Side-chain edits in a minibinder against acyl-CoA thioesterase YbgC

The target was acyl-CoA thioesterase YbgC from Marinilabiliaceae.

Target sequence: MSEENIDFRHQDSIQIRFNDIDGLGHVNNTTIQEYFDLGRLGYFNKVFDNNVNWSRFGAVVASIKTDFLAPVFLKESLVVKTKVKMIGDKSMQLIQHITDSEGVIKATCSSAMVGYDPNTHTSRVIPEDWRKRIGDLEGWE

Starting binder sequence: MIIYRQFYYPYEDPPFQKLVENGSEEEMIELLEEIRSYMDDDDGDEEAFEEAVEFVREYYKNQ

Here is the predicted structure of the unmutated complex.
């Protein structure tokens, strides 16, 4: 279940903005999805030492499942935690949690990212240097 | 605690649509099977996988 103790080694702080709040007083679901997207961006910035050309990035999101577990309010302090759980041939599985300052999980996201050739718009095998860099970050043997 | 489930991307993400358009039916089905291996065995994930497969098959049926 998504609430298990997952060993996250990377997180990013989320600054909730006044305009993130809907008329019901909490962050809407579309904005929560954007926080997860920022988490993926922050994760790969770390993997590649902030040396990423995003206009030609070599992976794309192909599948997302998001669970919205509790409402988020303007005064809360959030972090998004991100990990690659495994790397397949042409894709990788990502797991993310958004938590408050007390560690309460507000939302979870499971996603698959596909290796992508931005010149031909085709899938491609996840490169060996990606596997090494991600493995180093995640502490894989 | 209120849980909201949301569908996943395979037919709503422009990059995935481009992968289908520029690949082959066989390659895309193999990719979807790999992605399926990351999913749970619940009915929602199975339905989403089947929808993605149907999208790929319909695209190539109309080519």
């Amino acid at each position: 279940m998504s609430e298990e103790n997952i060993d996250f080694r990377h997180q990013d702080s989320i600054q909730i903005r006044f305009n993130d709040i809907d008329g019901l007083g909490h962050v809407n679901n579309t904005t929560i999805q954007e926080y997860f997207d920022l988490g993926r961006l922050g994760y790969f910035n770390k993997v590649f030492d902030n040396n990423v050309n995003w206009s030609r990035f070599g992976a794309v999101v192909a599948s997302i499942k998001t669970d919205f577990l509790a409402p988020v309010f303007l005064k809360e302090s959030l972090v998004v935690k991100t990990k690659v759980k495994m790397i397949g041939d042409k894709s990788m599985q990502l797991i993310q949690h958004i938590t408050d300052s007390e560690g309460v999980i507000k939302a979870t996201c499971s996603s698959a990212m596909v290796g992508y050739d931005p010149n031909t718009h085709t899938s491609r095998v996840i490169p060996e240097d990606w596997r090494k860099r991600i493995g180093d970050l995640e502490g894989w043997e | 605690m209120i849980i909201y489930r949301q569908f996943y991307y395979p037919y709503e993400d422009p990059p995935f649509q481009k992968l289908v358009e520029n690949g082959s039916e066989e390659e895309m089905i193999e990719l979807l099977e790999e992605i399926r291996s990351y999913m749970d065995d619940d009915d929602g994930d199975e339905e989403a996988f089947e929808e993605a497969v149907e999208f790929v098959r319909e695209y190539y049926k109309n080519q």

All structures and binding outcomes were computed with a model rather than measured.

1. The first design combined F7L and L31G. Binder Phe7, in the strand, had no steady target contact, while Leu31 in helix 2 rested on target Val114. Predicted binding deteriorated sharply from the starting reference, and no reliable pose emerged. Glycine may have removed a hydrophobic contact and loosened the helix.

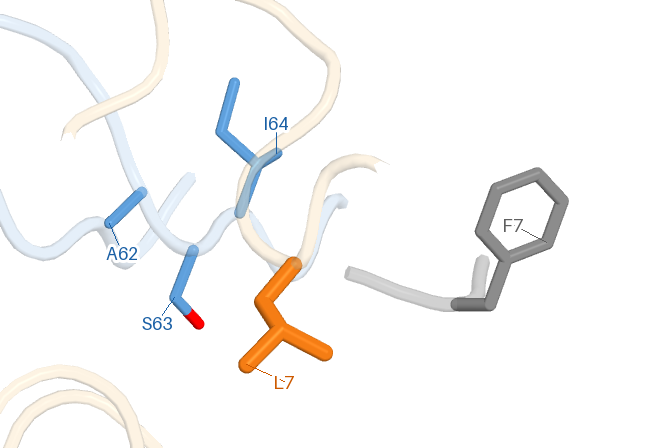
F7L overlaid on the reference pose near target Ala62, Ser63 and Ile64, with the old side chain gray, the new one orange and target residues blue. Dashes in these pictures mark polar contacts in a single prediction; some don't hold up in repeat predictions, and the text doesn't count them.

2. L19T and N22Q altered helix 1, where Leu19 lay against target Val114, Tyr116, Thr122 and Ser123, and Asn22 against target His121. Predicted recognition was far poorer than in the reference. The binder could not be placed confidently, perhaps because small, polar threonine covered leucine's patch poorly.

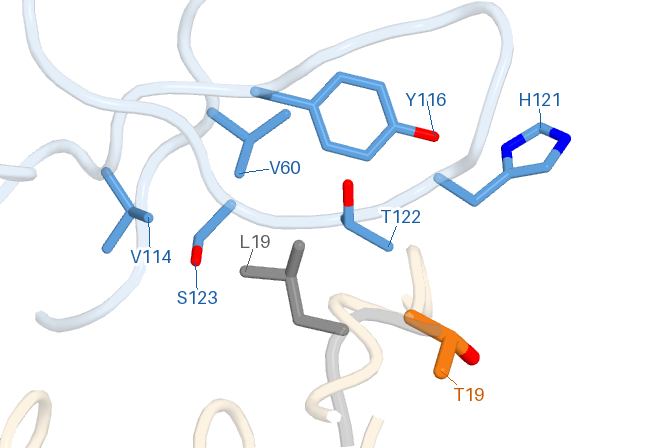
L19T near target Val114, Tyr116, Thr122 and Ser123.

3. Y8P, L19V and I35T replaced a strand tyrosine without steady contacts, the same leucine, and a helix 2 isoleucine touching target Ala112. A large loss in affinity was predicted, with no dependable pose. Proline may have distorted the strand, and both helix edits reduced hydrophobic bulk.

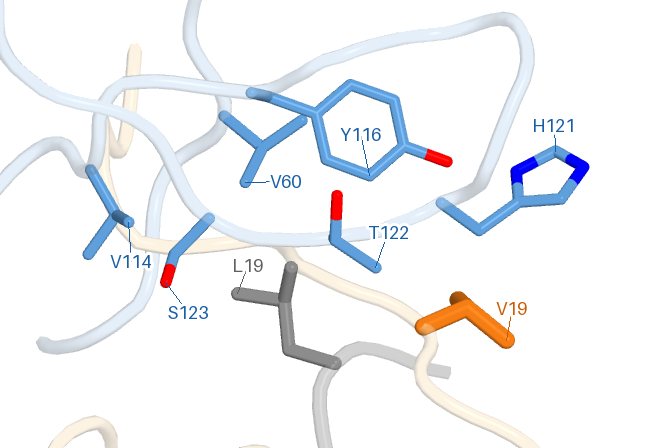
L19V overlaid on the reference pose near target Val114, Tyr116 and Thr122.

4. I3L and F7D changed the strand, where Ile3 touched target Asp67 and Phe7 had no regular partner. E34M replaced a helix 2 glutamate that hydrogen-bonded to target Ser91 and the backbone of Asp89, Lys90 and Ser91. Against the reference, the design likely lost heavily on binding. Its pose was uncertain, but methionine could not have reproduced that polar network.

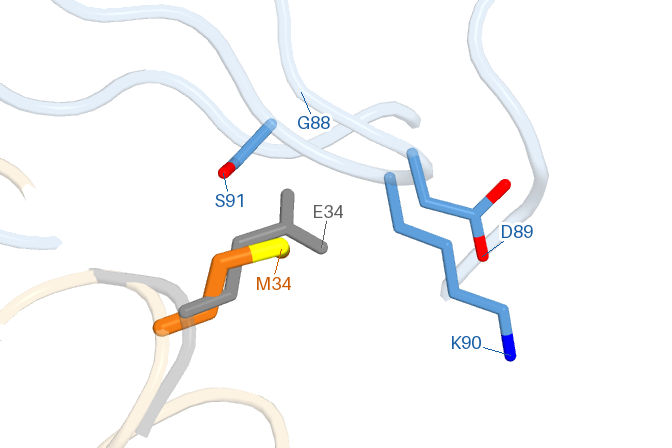
E34M overlaid on the reference pose near target Gly88 to Ser91.

5. Y8R and N22L replaced Tyr8, which lacked a stable partner, and Asn22, which leaned on target His121. Binding probably deteriorated greatly. Without a trustworthy pose, the cause remained unclear.

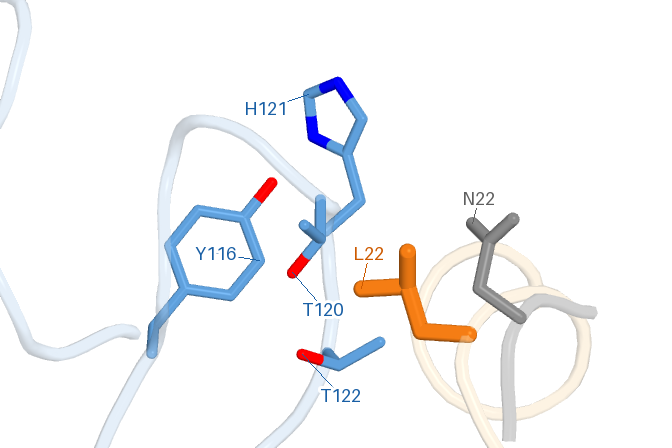
N22L overlaid on the reference pose near target Tyr116, Thr120, His121 and Thr122.

6. I2V, E34Q and D42E changed a loop residue grazing target Phe68, the hydrogen-bonding glutamate, and a loop aspartate paired with target Lys65. Modelled recognition fell far below the reference. Val2 reached target Asp67 and Leu69, but Gln34 only brushed Ser91 and Glu42 lost the salt bridge. The target's backbone amides may prefer a carboxylate, despite the like charge of its Asp89.

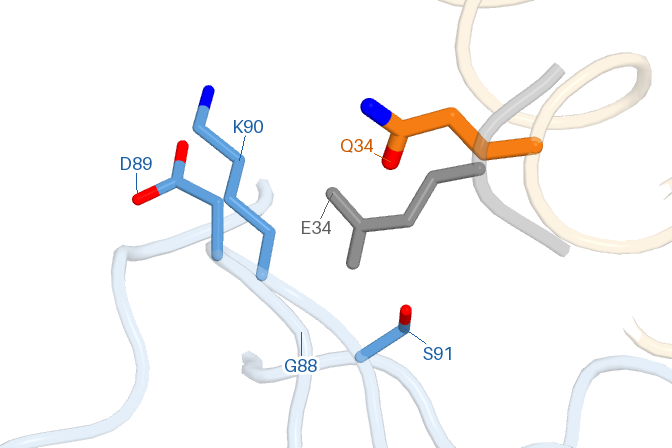
E34Q near target Gly88 to Ser91.

7. Q6H, P10A and E34D replaced a strand glutamine skimming target Gln33 and Ile64, a loop proline with no steady contact, and Glu34 again. Affinity was expected to fall relative to the reference. His6 and Ala10 gained backbone hydrogen bonds to target Thr66 and Ala62, but Asp34 scarcely met Ser91. Aspartate kept the charge yet was probably too short.

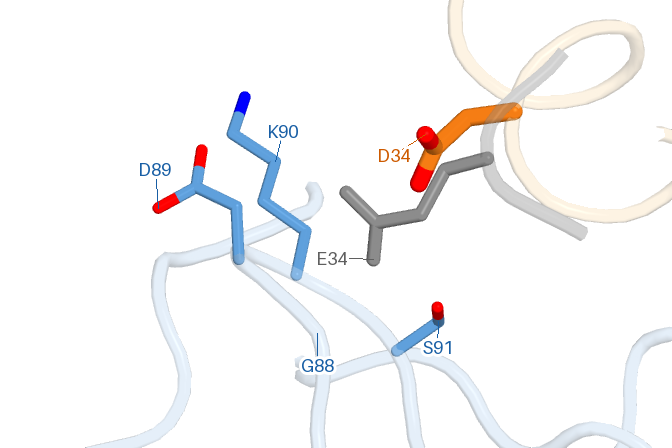
E34D near target Gly88 to Ser91.

8. Y4M, L31M and E34A altered a strand tyrosine grazing target Thr66, the leucine on target Val114, and the glutamate bonded around target Ser91. The design likely lost on binding by a wide margin and had no convincing pose. Alanine's inability to replace the glutamate's hydrogen bonds was one plausible cause.

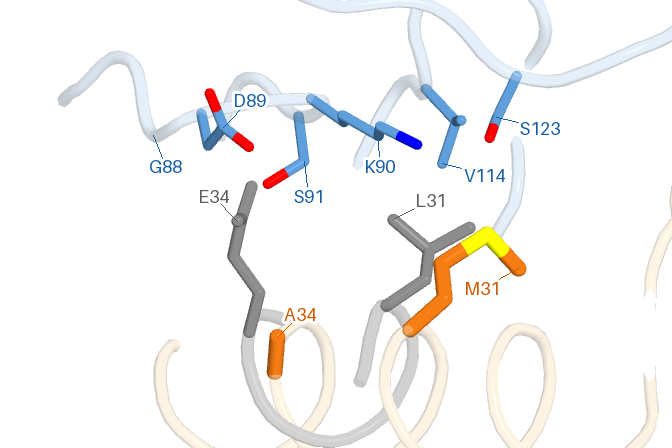
E34A and L31M near target Gly88 to Ser91, Val114 and Ser123.

9. Y9F removed the hydroxyl from a strand residue touching target Val61 and Ile64, and D45E lengthened a helix 3 residue paired with target Lys65. Binding probably improved, and this design became the reference. Phe9 settled on target Ser63, while Glu45 kept the salt bridge and added packing against Lys65. Binder Asp42 lost its bridge, but Ile3 gained a backbone bond to target Phe68, suggesting a better-seated strand.

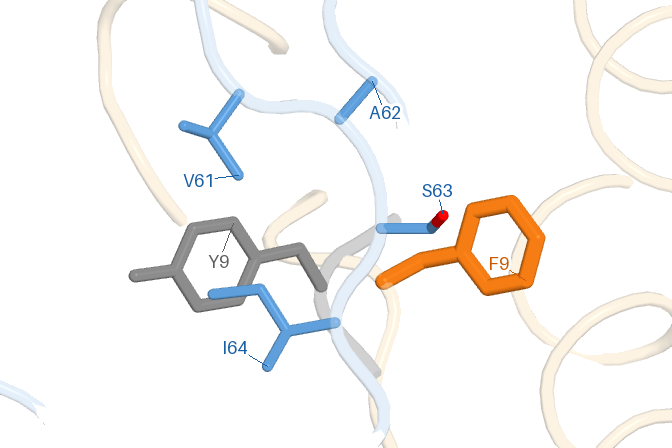
Y9F near target Val61 to Ile64.

10. F7L and L19P replaced Phe7, now lying on target Ile64 and Lys65, and Leu19, on target Tyr116, Thr122 and Ser123. Predicted recognition was much poorer than in the new reference, with no reliable pose. Proline probably disrupted helix 1.

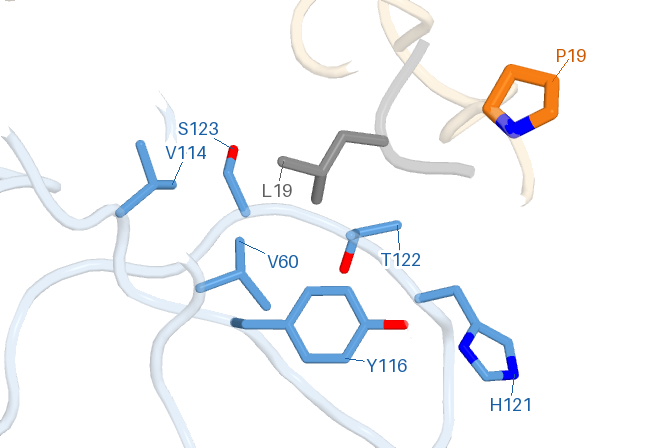
L19P overlaid on the reference pose near target Tyr116, Thr122 and Ser123.

11. L19Y enlarged that same leucine, and E45I replaced the glutamate paired with target Lys65. A steep loss in affinity was predicted. Tyr19 spread across target Val60, Val114, Tyr116, His121 and Thr122, whereas Ile45 hardly reached Lys65. The lost salt bridge or an ill-fitting ring may have outweighed the broader contact.

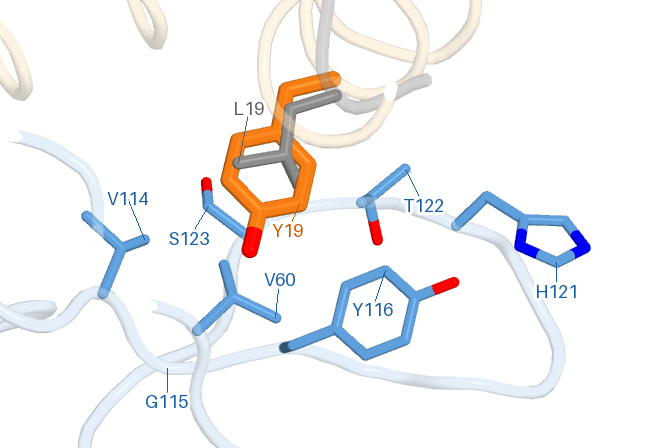
L19Y near target Val60, Val114, Tyr116, His121 and Thr122.

12. F7Y, E34I and Y38F changed the ring on target Ile64 and Lys65, the hydrogen-bonding glutamate, and a helix 2 tyrosine. Tyr38 lay against target Met86, Met92, Gln93 and Ala112, with hydrogen bonds to Gly88, Ser91 and Gln93. The design likely lost badly on binding. Tyr7 kept only Lys65, Ile34 merely grazed Ser91, and Phe38 retained most packing but no hydrogen bonds. Hydrophobic contact alone seemed insufficient here.

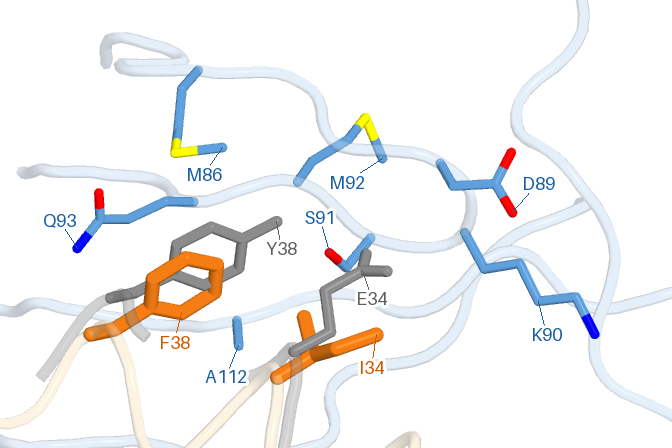
Y38F and E34I near target Met86, Asp89 to Gln93 and Ala112.

13. I2V, I3L and P10A edited both ends of the strand. Ile2 touched target Asp67 and Leu69, Ile3 touched Leu69 and bonded to the Phe68 backbone, and Pro10 rested on Ala62. Predicted binding improved, and all three edits entered the reference. Val2 and Leu3 preserved those contacts, and Leu3 added target Ala70. Ala10 formed a backbone hydrogen bond with Ala62, as in design 7, probably because alanine supplies the amide hydrogen that proline lacks.

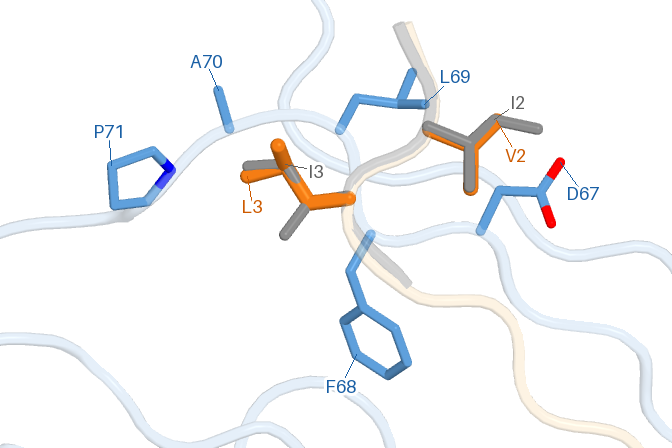
I3L and I2V near target Asp67 to Pro71.

14. Q6T and F9Y followed. Gln6 hydrogen-bonded to target Gln33 and the Thr66 backbone and touched Phe68, while Phe9 lay on target Ala62 and Ser63. Modelled recognition was poorer than in the reference. The pose shifted: Thr6 moved to Ser63, Tyr9 had no steady contact, and binder Met1 replaced Leu3 in bonding to Phe68. The strand had apparently slipped out of register.

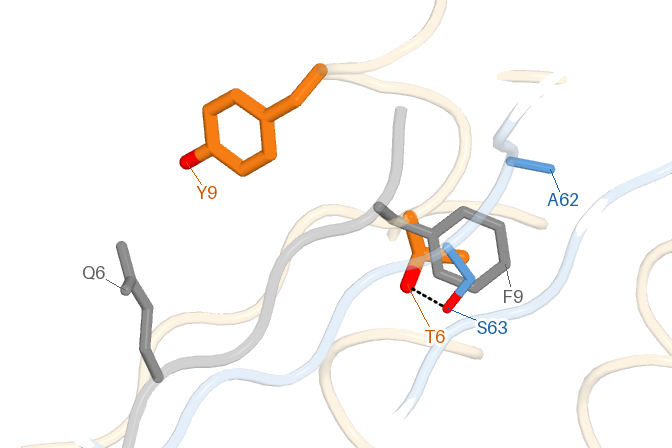
Q6T and F9Y near target Ala62 and Ser63, with the old binder overlaid on the new pose.

15. R5H, Y8M and K18H replaced a strand arginine beside target Lys65 and paired with Asp67, a tyrosine now packed and backbone-bonded to target Ile64, and a helix 1 lysine on target His121. A loss in affinity was expected. His18 kept its contact, but Met8 retained only the backbone bond and His5 lost the salt bridge. These losses probably outweighed any relief of repulsion from Lys65.

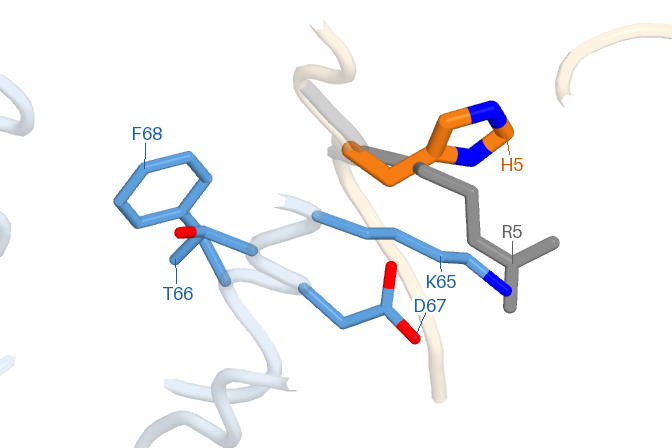
R5H near target Lys65 to Phe68.

16. F7V, I35V and G44D changed Phe7 on target Lys65, Ile35 on target Ala112, and a helix 3 glycine without steady contacts. Against the reference, the design likely won on binding, and its edits were carried forward. Both valines kept their partners, Asp44 found none, and binder Leu31 lost contact with target Lys90. The contacts did not explain the gain, although valine generally suits strands.

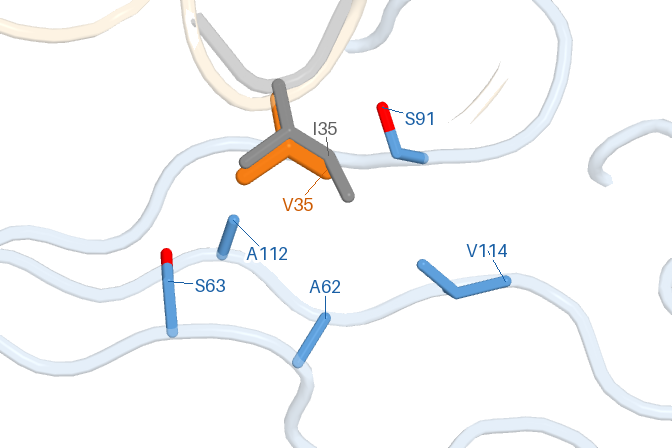
I35V near target Ser91, Ala112 and Val114.

17. I29L and E33K altered helix 2 positions lacking steady contacts, while Y38G removed the tyrosine packed and hydrogen-bonded around target Ser91 and Gln93. Binding probably deteriorated. Leu29 and Lys33 found no partners, and Gly38 only skimmed target Lys85 and Gln93, making the missing tyrosine the likeliest cause.

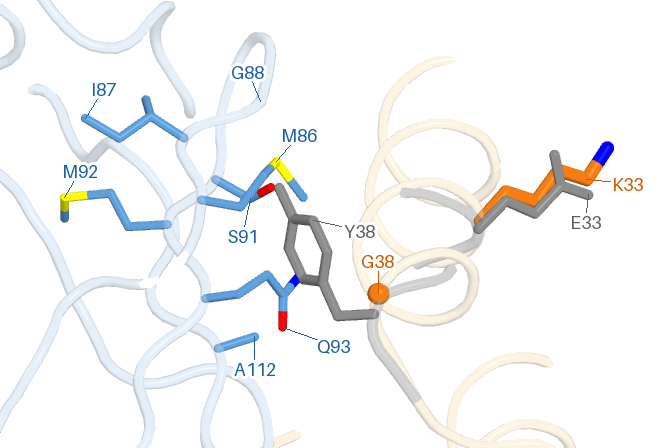
Y38G and E33K near target Met86 to Gly88, Ser91 to Gln93 and Ala112.

Design 16 was the best overall, with a confidently modelled interface and far better predicted binding than the start. It carried I2V, I3L, F7V, Y9F, P10A, I35V, G44D and D45E.

Final binder sequence: MVLYRQVYFAYEDPPFQKLVENGSEEEMIELLEEVRSYMDDDDDEEEAFEEAVEFVREYYKNQ

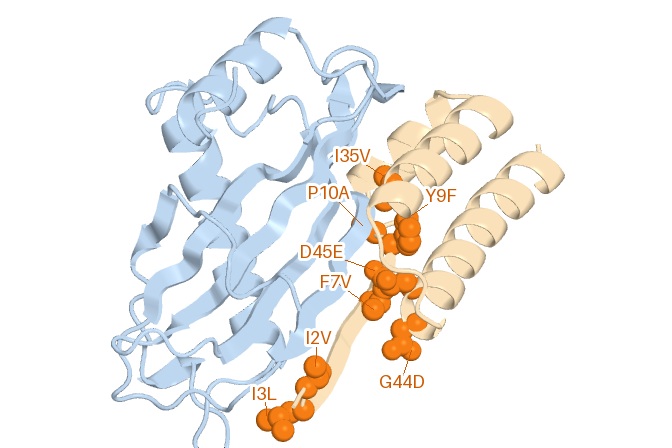
The final complex, with the target pale blue, the binder pale orange and side chains differing from the start as orange spheres.

Because every design combined edits, preferences at single positions remain inferences. The predictions favored a binder strand paired through its backbone with target Ala62, Ile64, Thr66 and Phe68. Along it, they favored Leu3 against target Leu69 and Ala70, Gln6 bonding to Gln33, Arg5 pairing with Asp67, aromatic rings at positions 8 and 9, and alanine rather than proline at 10. Target Lys65 was best met by acidic side chains, with binder Asp40, Asp42 and Glu45 all bridging to it.

On the helices, the predictions favored a medium-sized aliphatic Leu19 against target Tyr116, Thr122 and Ser123, and hydrophobic Leu31 and Val35 on Val114 and Ala112. Around target Gly88 to Gln93, they favored the long carboxylate of Glu34 and both the ring and hydroxyl of Tyr38. They argued against replacing binder Leu19, Glu34 or Tyr38, giving up salt bridges at positions 5 and 45, or introducing proline or glycine within the contacting strand and helices.